# Minibinder edits against urease accessory protein UreE

Target, UreE from Acidobacteriota (possibly a single domain): MEMFRTLVKTDALAVENRMVAVRYFELRTLRGARRYSAEILLGPGDRIILDDDSVTNLEARTTCLVPATLHSRMLARAVAAA

Starting minibinder, 82 residues: SEETRKLIRDSKILKPMISLLKIILSKKVSEKKKKKAKKLLKVFIENIEFHKVRKELKKLFKKGDFKKLLKVVEKNLKKAEQ

The predicted pose of the binder on its target:
């Protein structure tokens, strides 16, 4: 139990006809170090955890990476079906 | 170390890049799909946290050297998963 986790923000990103929930957490160690994480719920059993020193950086990264990840998976499926 | 942590976090970005690069390099994929794969690849490159890796990948992307880009991505993913 070396980490204290606090929810600091929630967001929802619209990608194609989907809403993707994102939860942002502040992580504090017992040494007082402060880090942030984003939990991205892409689907049942399908989530990504991202870490960063700044919630602003996490927001920028999730805004770019969530759509890119979903579109990449869609493209890979389309190529495989051909 | 801090650089090792960055590389481990980058592994979640490096994996989808392999699929995109295989699409770009395929002889059987349309130019429309290759163009979309290149746009998505650029987003992942810009979000690589480890500066030295990001800089090298951006250089190779500008050159259009996608074969070497794939080799560099595979090399760094292997390091992250060691």
């Amino acid at each position: 139990m070396e980490m204290f986790r606090t929810l600091v923000k929630t967001d929802a990103l619209a990608v194609e006809n989907r809403m993707v929930a994102v939860r942002y957490f502040e992580l504090r160690t017992l040494r007082g170090a402060r880090r942030y994480s984003a939990e991205i719920l892409l689907g049942p059993g399908d989530r990504i955890i991202l870490d960063d020193d700044s919630v602003t950086n996490l927001e920028a990264r999730t805004t770019c990476l969530v759509p890119a990840t979903l579109h990449s998976r869609m493209l890979a499926r389309a190529v495989a079906a051909a | 170390s801090e650089e090792t942590r960055k590389l481990i976090r980058d592994s979640k970005i490096l994996k989808p890049m392999i699929s995109l690069l295989k699409i770009i390099l395929s002889k059987k994929v349309s130019e429309k799909k290759k163009k979309k794969a290149k746009k998505l690849l650029k987003v992942f490159i810009e979000n690589i946290e480890f500066h030295k890796v990001r800089k090298e990948l951006k250089k190779l992307f500008k050159k259009g050297d996608f074969k070497k880009l794939l080799k560099v991505v595979e090399k760094n993913l292997k390091k992250a998963e060691q």

The target site had a helical face, running from R61 past C64, L65, A68 and S72 to L75 and V79, and a strand region that included R35 and R47 to D51. Binder helix 2 lay along the helical face, while helix 1 reached both regions. All structures and binding outcomes described here were computed, not measured. Each variant was made from the baseline, the best design at that point.

## The strands and the middle of the helical face

For the E2D variant, the predicted strength of binding persisted. E2 in binder helix 1 had formed a salt bridge with target R35 while lying near the like-charged target D53. The shorter aspartate made no stable contact, so losing an attraction may have been offset by losing a repulsion. The edit was not kept.

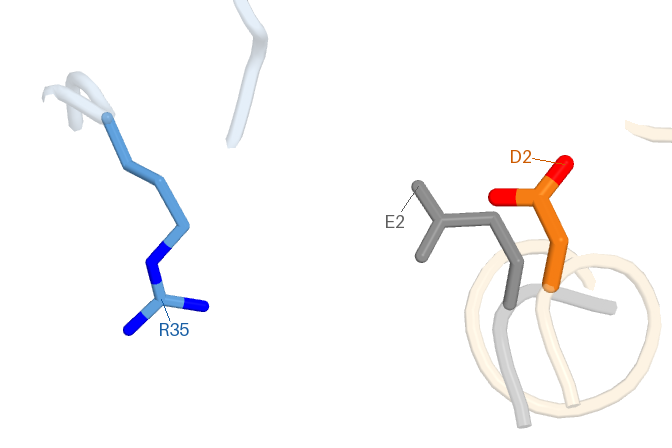
E2D beside target R35, with the old side chain in gray, the new one in orange and target residues in blue. Only one of the repeated predictions is pictured each time, with dashes for its possible hydrogen bonds; the discussion ignores those that don't recur across predictions.

The L20H and F44Y edits together were predicted to hurt binding badly. Binder L20 had rested against target S72, and F44 in helix 2 against target L65 and A68. The variant could not be placed reliably. Adding polar groups to this largely nonpolar patch may have been costly, though neither edit was tested alone.

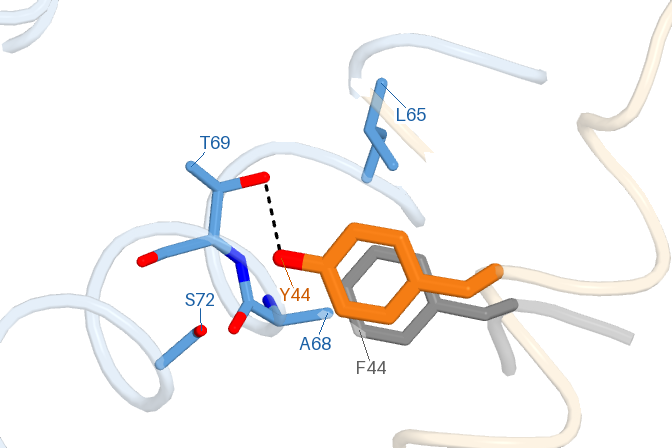
F44Y with target L65, A68, T69 and S72.

The R9E variant was expected to bind about as well as the baseline, and was not adopted. In helix 1, arginine had leaned on target D51. Glutamate touched target L50, hydrogen-bonded to the D51 backbone and paired with R61, while binder K12 gained contact with target I49. Bringing another negative charge close to D51 may have cancelled those gains.

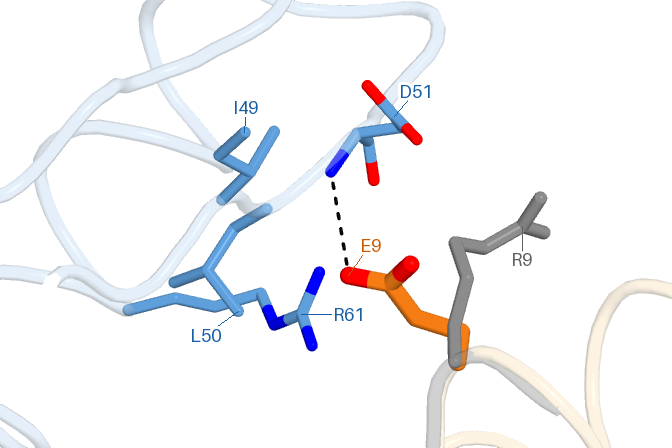
R9E with target I49, L50, D51 and R61.

Given R9D and F44L, the expected binding was diminished. Binder position 9 moved from target D51 to I49. Leucine at 44 still reached target A68 but no longer L65, and binder L40 lost target S72. Thinner coverage of the helical face plausibly outweighed a new contact between binder K12 and target I48.

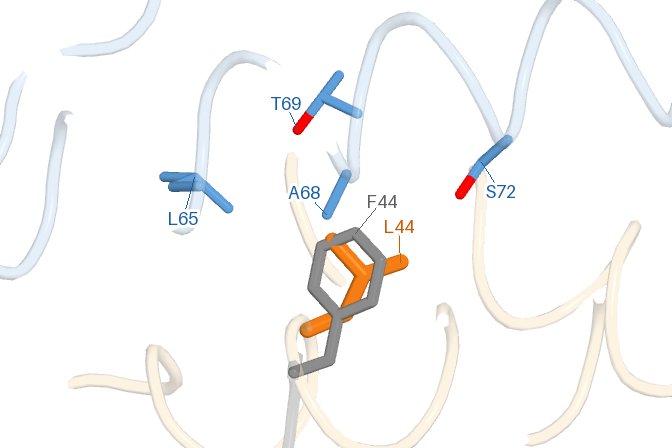
F44L with target L65, A68, T69 and S72.

## Helix 2 and the adjoining loop

What N47K produced in the model was much weaker binding. Binder N47, late in helix 2, had lain against target L65, and lysine touched both L65 and C64. The added contact did not explain the decline, but a positive charge near target R61 may have been unfavorable.

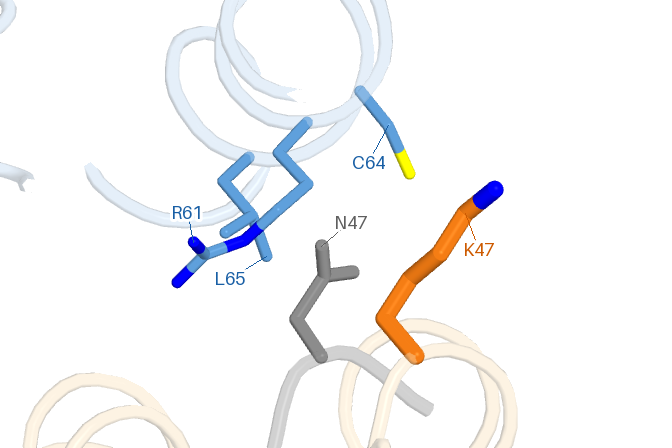
N47K with target R61, C64 and L65.

The binder was next modified through K36V and E49K, and its predicted affinity fell sharply. Binder K36 had contacted target L75, while E49 in the loop sat near the like-charged target D52. Reversing that charge might have relieved repulsion, but no dependable bound arrangement emerged to show which edit did the damage.

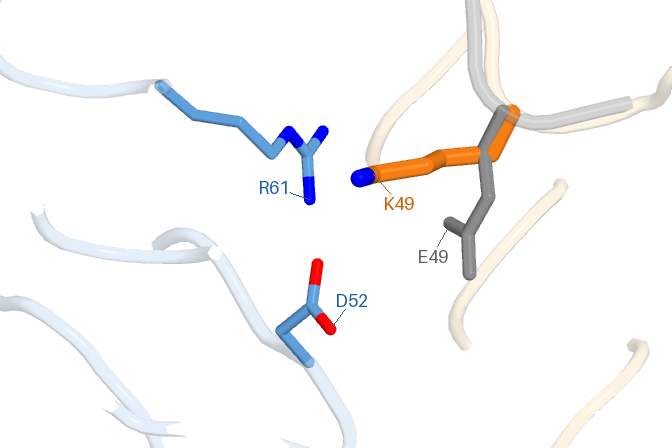
E49K, overlaid on the earlier design's pose, with target D52 and R61.

For the variant with R9K and F44G, the computed strength of binding shrank greatly. Its placement was uncertain. Lysine preserved the charge that had sat beside target D51, whereas glycine removed the ring covering target L65 and A68. Glycine also tends to destabilize helices, making it the likelier cause.

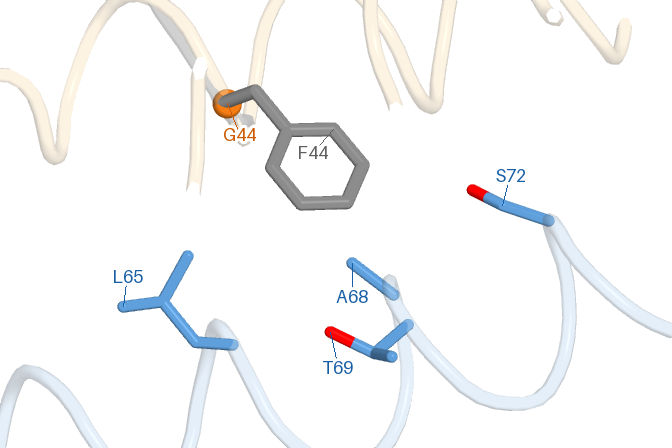
F44G, overlaid on the earlier design's pose, with target L65, A68, T69 and S72.

The K33W edit helped modelled binding and was carried forward. Early in helix 2, lysine had touched only target L75. Tryptophan spread over target L75, A78, V79 and A82, a nonpolar surface that probably suited its broad ring. Binder V29 lost target V79, but binder N47 gained a hydrogen bond to target R61, and binder E49 reached target L50 and the D51 backbone.

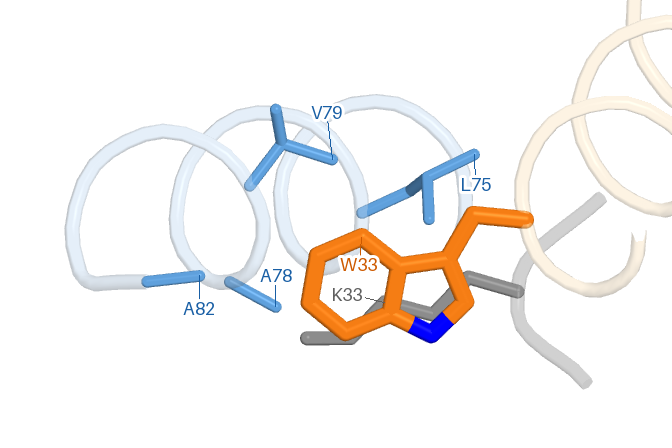
K33W with target L75, A78, V79 and A82.

## The strand edge and the surface around target L65 and A68

The variant with R9N and I13M was expected to bind less avidly than the new baseline. There, binder R9 had contacted target I49 and formed a salt bridge with D51, whereas asparagine only grazed target L50. Methionine at 13 exchanged faint contacts with target I48 and L50 for packing against L65. Binder E49 also lost its hold on target L50 and the D51 backbone, suggesting a looser grip on the strand.

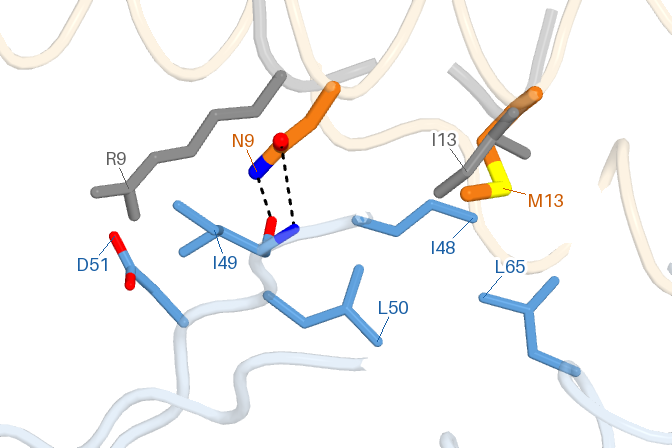
R9N and I13M with target I48 to D51 and L65.

Given R9T and L40Y, the predicted binding was improved, and both edits entered the baseline. Threonine hydrogen-bonded to the backbone of target I49, while binder R5 took over the salt bridge with target D51. In helix 2, tyrosine retained leucine's contacts with target A68, H71 and S72 and extended to L75. Either edit, or both, could have supplied the gain.

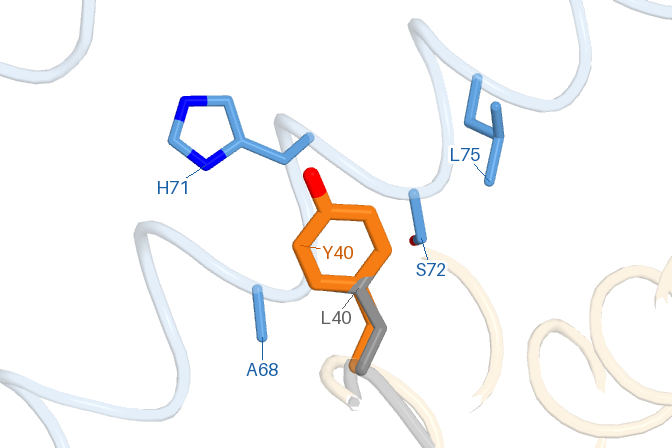
L40Y with target A68, H71, S72 and L75.

What F44Y and N47Y produced was far weaker predicted binding. By now binder F44 had settled against target L65, A68, T69 and S72, and binder N47 bonded to target R61 while touching L65. The variant had no trustworthy docked structure. The larger side chains may have crowded these positions, and both pairs containing F44Y had fared poorly.

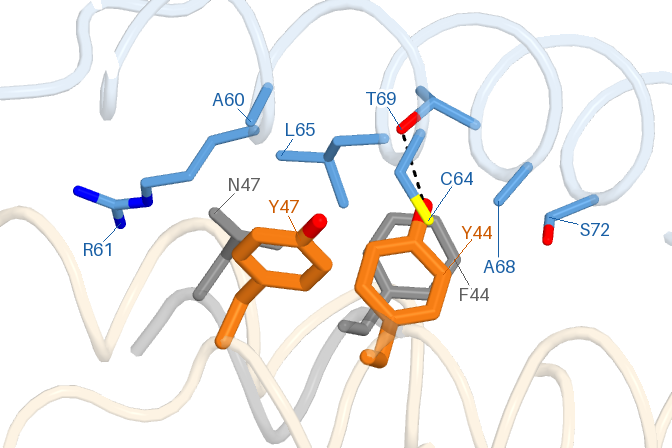
F44Y and N47Y with target residues including R61, L65, A68 and S72.

With the binder modified through N47H alone, its computed affinity fell steeply. Histidine lay against target R61, C64 and L65 but lacked asparagine's hydrogen bond. Binder V43 lost target L65, F44 lost target S72, and E49 lost its bond to the target D51 backbone. The ring seemed to unsettle its neighbors.

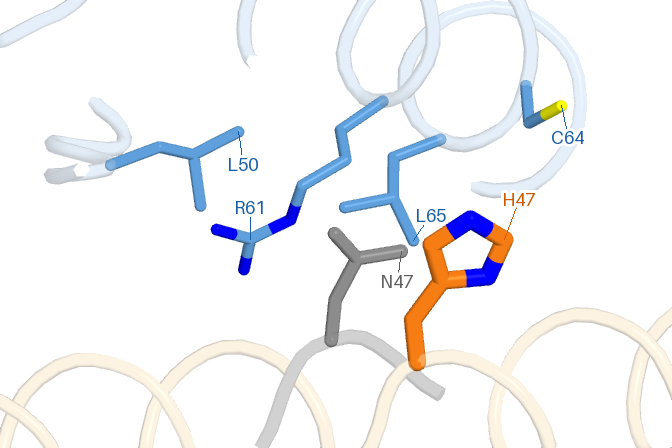
N47H with target L50, R61, C64 and L65.

For the variant with V43W and E49K, the modelled strength of binding shrank drastically. Binder V43 had fitted against target C64, L65 and A68, and binder E49 had engaged target R61 and the D51 backbone. No reliable complex was obtained. Tryptophan may have been too bulky, and lysine would have replaced the salt bridge to R61 with a like-charge pair.

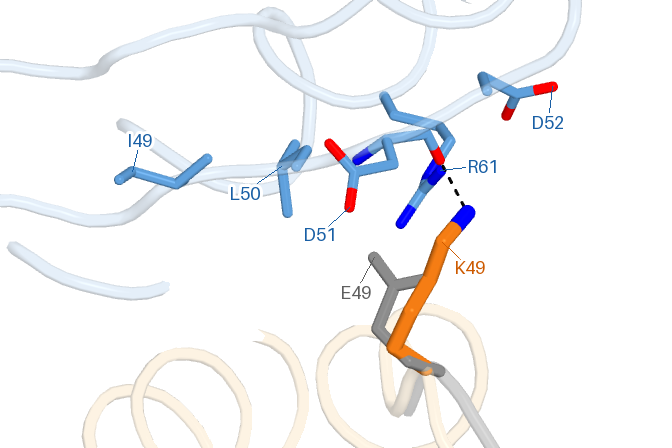
E49K with target I49 to D52 and R61.

## The helical face from target H71 onward

The L20Y and F44Q edits were predicted to hurt binding severely. The binder's position was again unresolved, leaving the cause open. Tyrosine may have been too large where leucine had met target S72, and polar glutamine was probably a poor substitute for the phenyl ring over target L65 and A68.

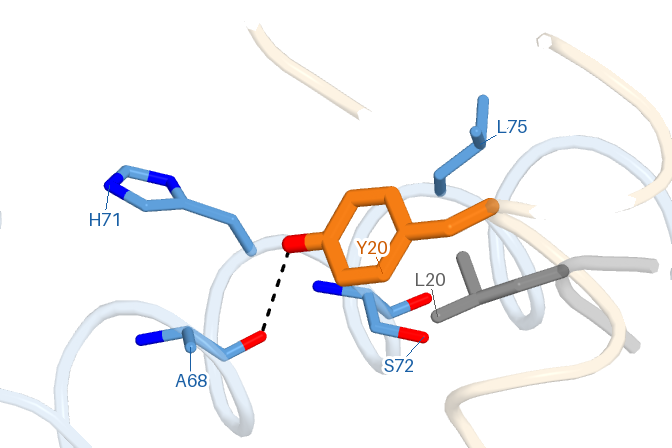
L20Y with target A68, H71, S72 and L75.

The variant with A37D and E49D was expected to bind less avidly than the baseline. Binder A37 in helix 2 had only brushed target L75, and aspartate there hydrogen-bonded to target H71. The shorter acid at 49, however, lost both the salt bridge to target R61 and the bond to the D51 backbone. Binder W33 also left target L75 and A78, and I23 left target V79. New packing by binder I13, K36 and Y40 apparently did not compensate.

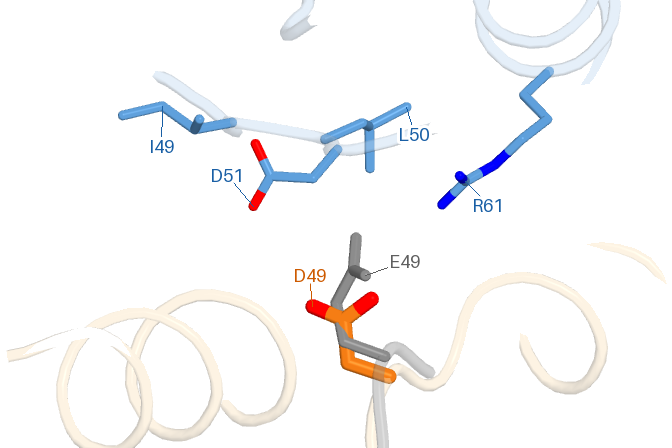
E49D with target I49, L50, D51 and R61.

Given L20N and W33D, the model expected improved binding, and both edits were carried forward. Asparagine turned a packing contact with target S72 into a hydrogen bond, a plausible match for the serine hydroxyl. Aspartate at 33 kept target L75 but gave up A78, V79 and A82. The new bond may have outweighed that loss, although the edits were not separated and the contacts showed no clear benefit from aspartate.

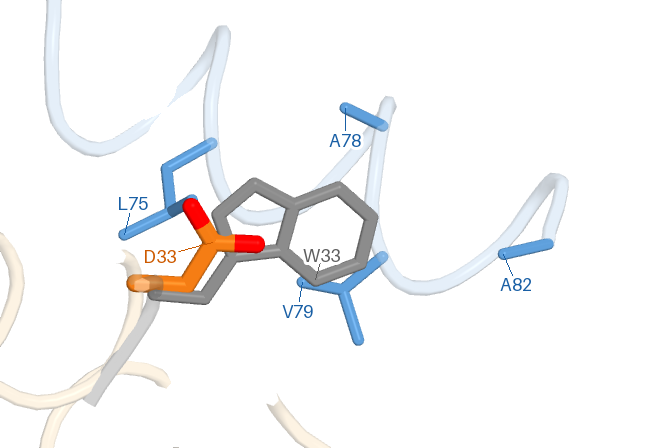
W33D with target L75, A78, V79 and A82.

## Polar contacts around target D51 and R61

What R5T and K12Q produced was weaker computed binding. Threonine in helix 1 made no lasting contact, forfeiting the salt bridge from binder R5 to target D51. Glutamine preserved lysine's hydrogen bond to the backbone of target R47 and added contact with target I48, so the lost charge pair was the more plausible cause.

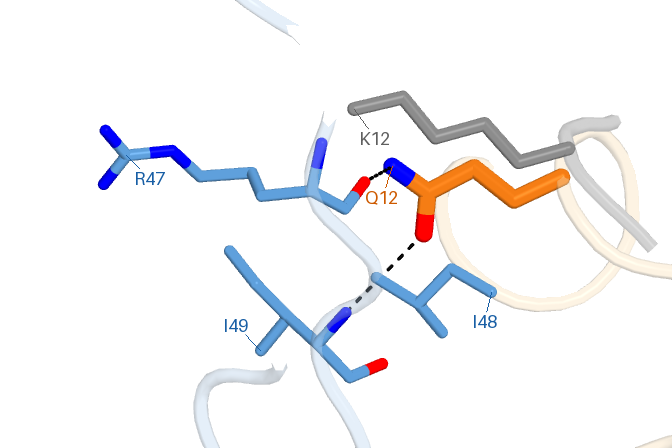
K12Q with target R47, I48 and I49.

When the binder was modified through V29I and N47D, its predicted affinity dropped a long way. Isoleucine in the loop before helix 2 made firmer contact with target V79, but binder I23 lost that residue. Aspartate at 47 stayed against target L65 and formed a salt bridge with R61, while binder V43 lost target L65 and binder E49 lost its bond to the target D51 backbone. The two nearby acids may have competed around R61.

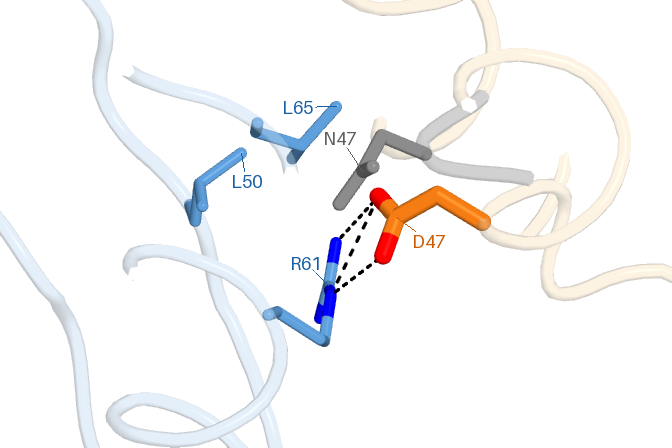
N47D with target L50, R61 and L65.

## The whole interface

The best design carried R9T, L20N, K33D (by way of tryptophan) and L40Y, and was predicted to bind far better than the start, with a confidently modelled interface.

Its sequence: SEETRKLITDSKILKPMISNLKIILSKKVSEKDKKKAKKYLKVFIENIEFHKVRKELKKLFKKGDFKKLLKVVEKNLKKAEQ

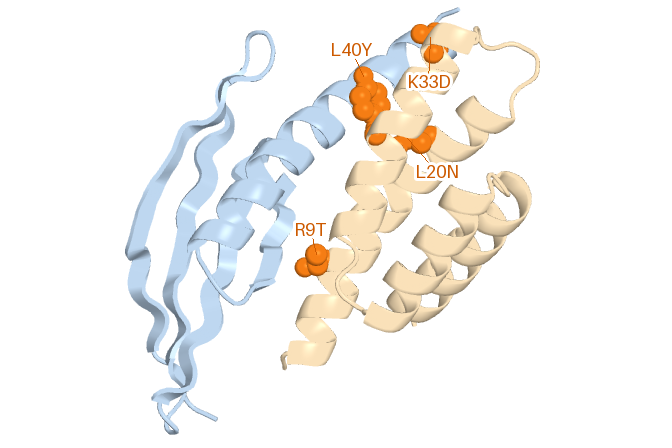
The final complex, with the target in pale blue, the binder in pale orange and side chains that differ from the start as orange spheres.

On the target's helical face, the predictions favored a compact V43, a nonpolar F44 over target L65 and A68, and an aromatic Y40 reaching target L75, with binder I23 covering target L75 and V79. They favored small neutral hydrogen-bonding groups alongside: binder N47 for target R61 and, less certainly, N20 for target S72. Position 33 did not require a large hydrophobe. Along the strands, the preferred design used binder T9 and K12 to bond to the target backbone, R5 to pair with target D51, and a full-length glutamate at 49 to reach both target R61 and the D51 backbone.

The clearest thing to avoid was replacing binder N47, where lysine and histidine were each very costly alone. Every variant that altered F44 or E49 also lost predicted affinity, as did those with rings at 20 or 43, though always alongside another edit. Extra contacts at one position were often of no predicted benefit when neighboring positions lost theirs.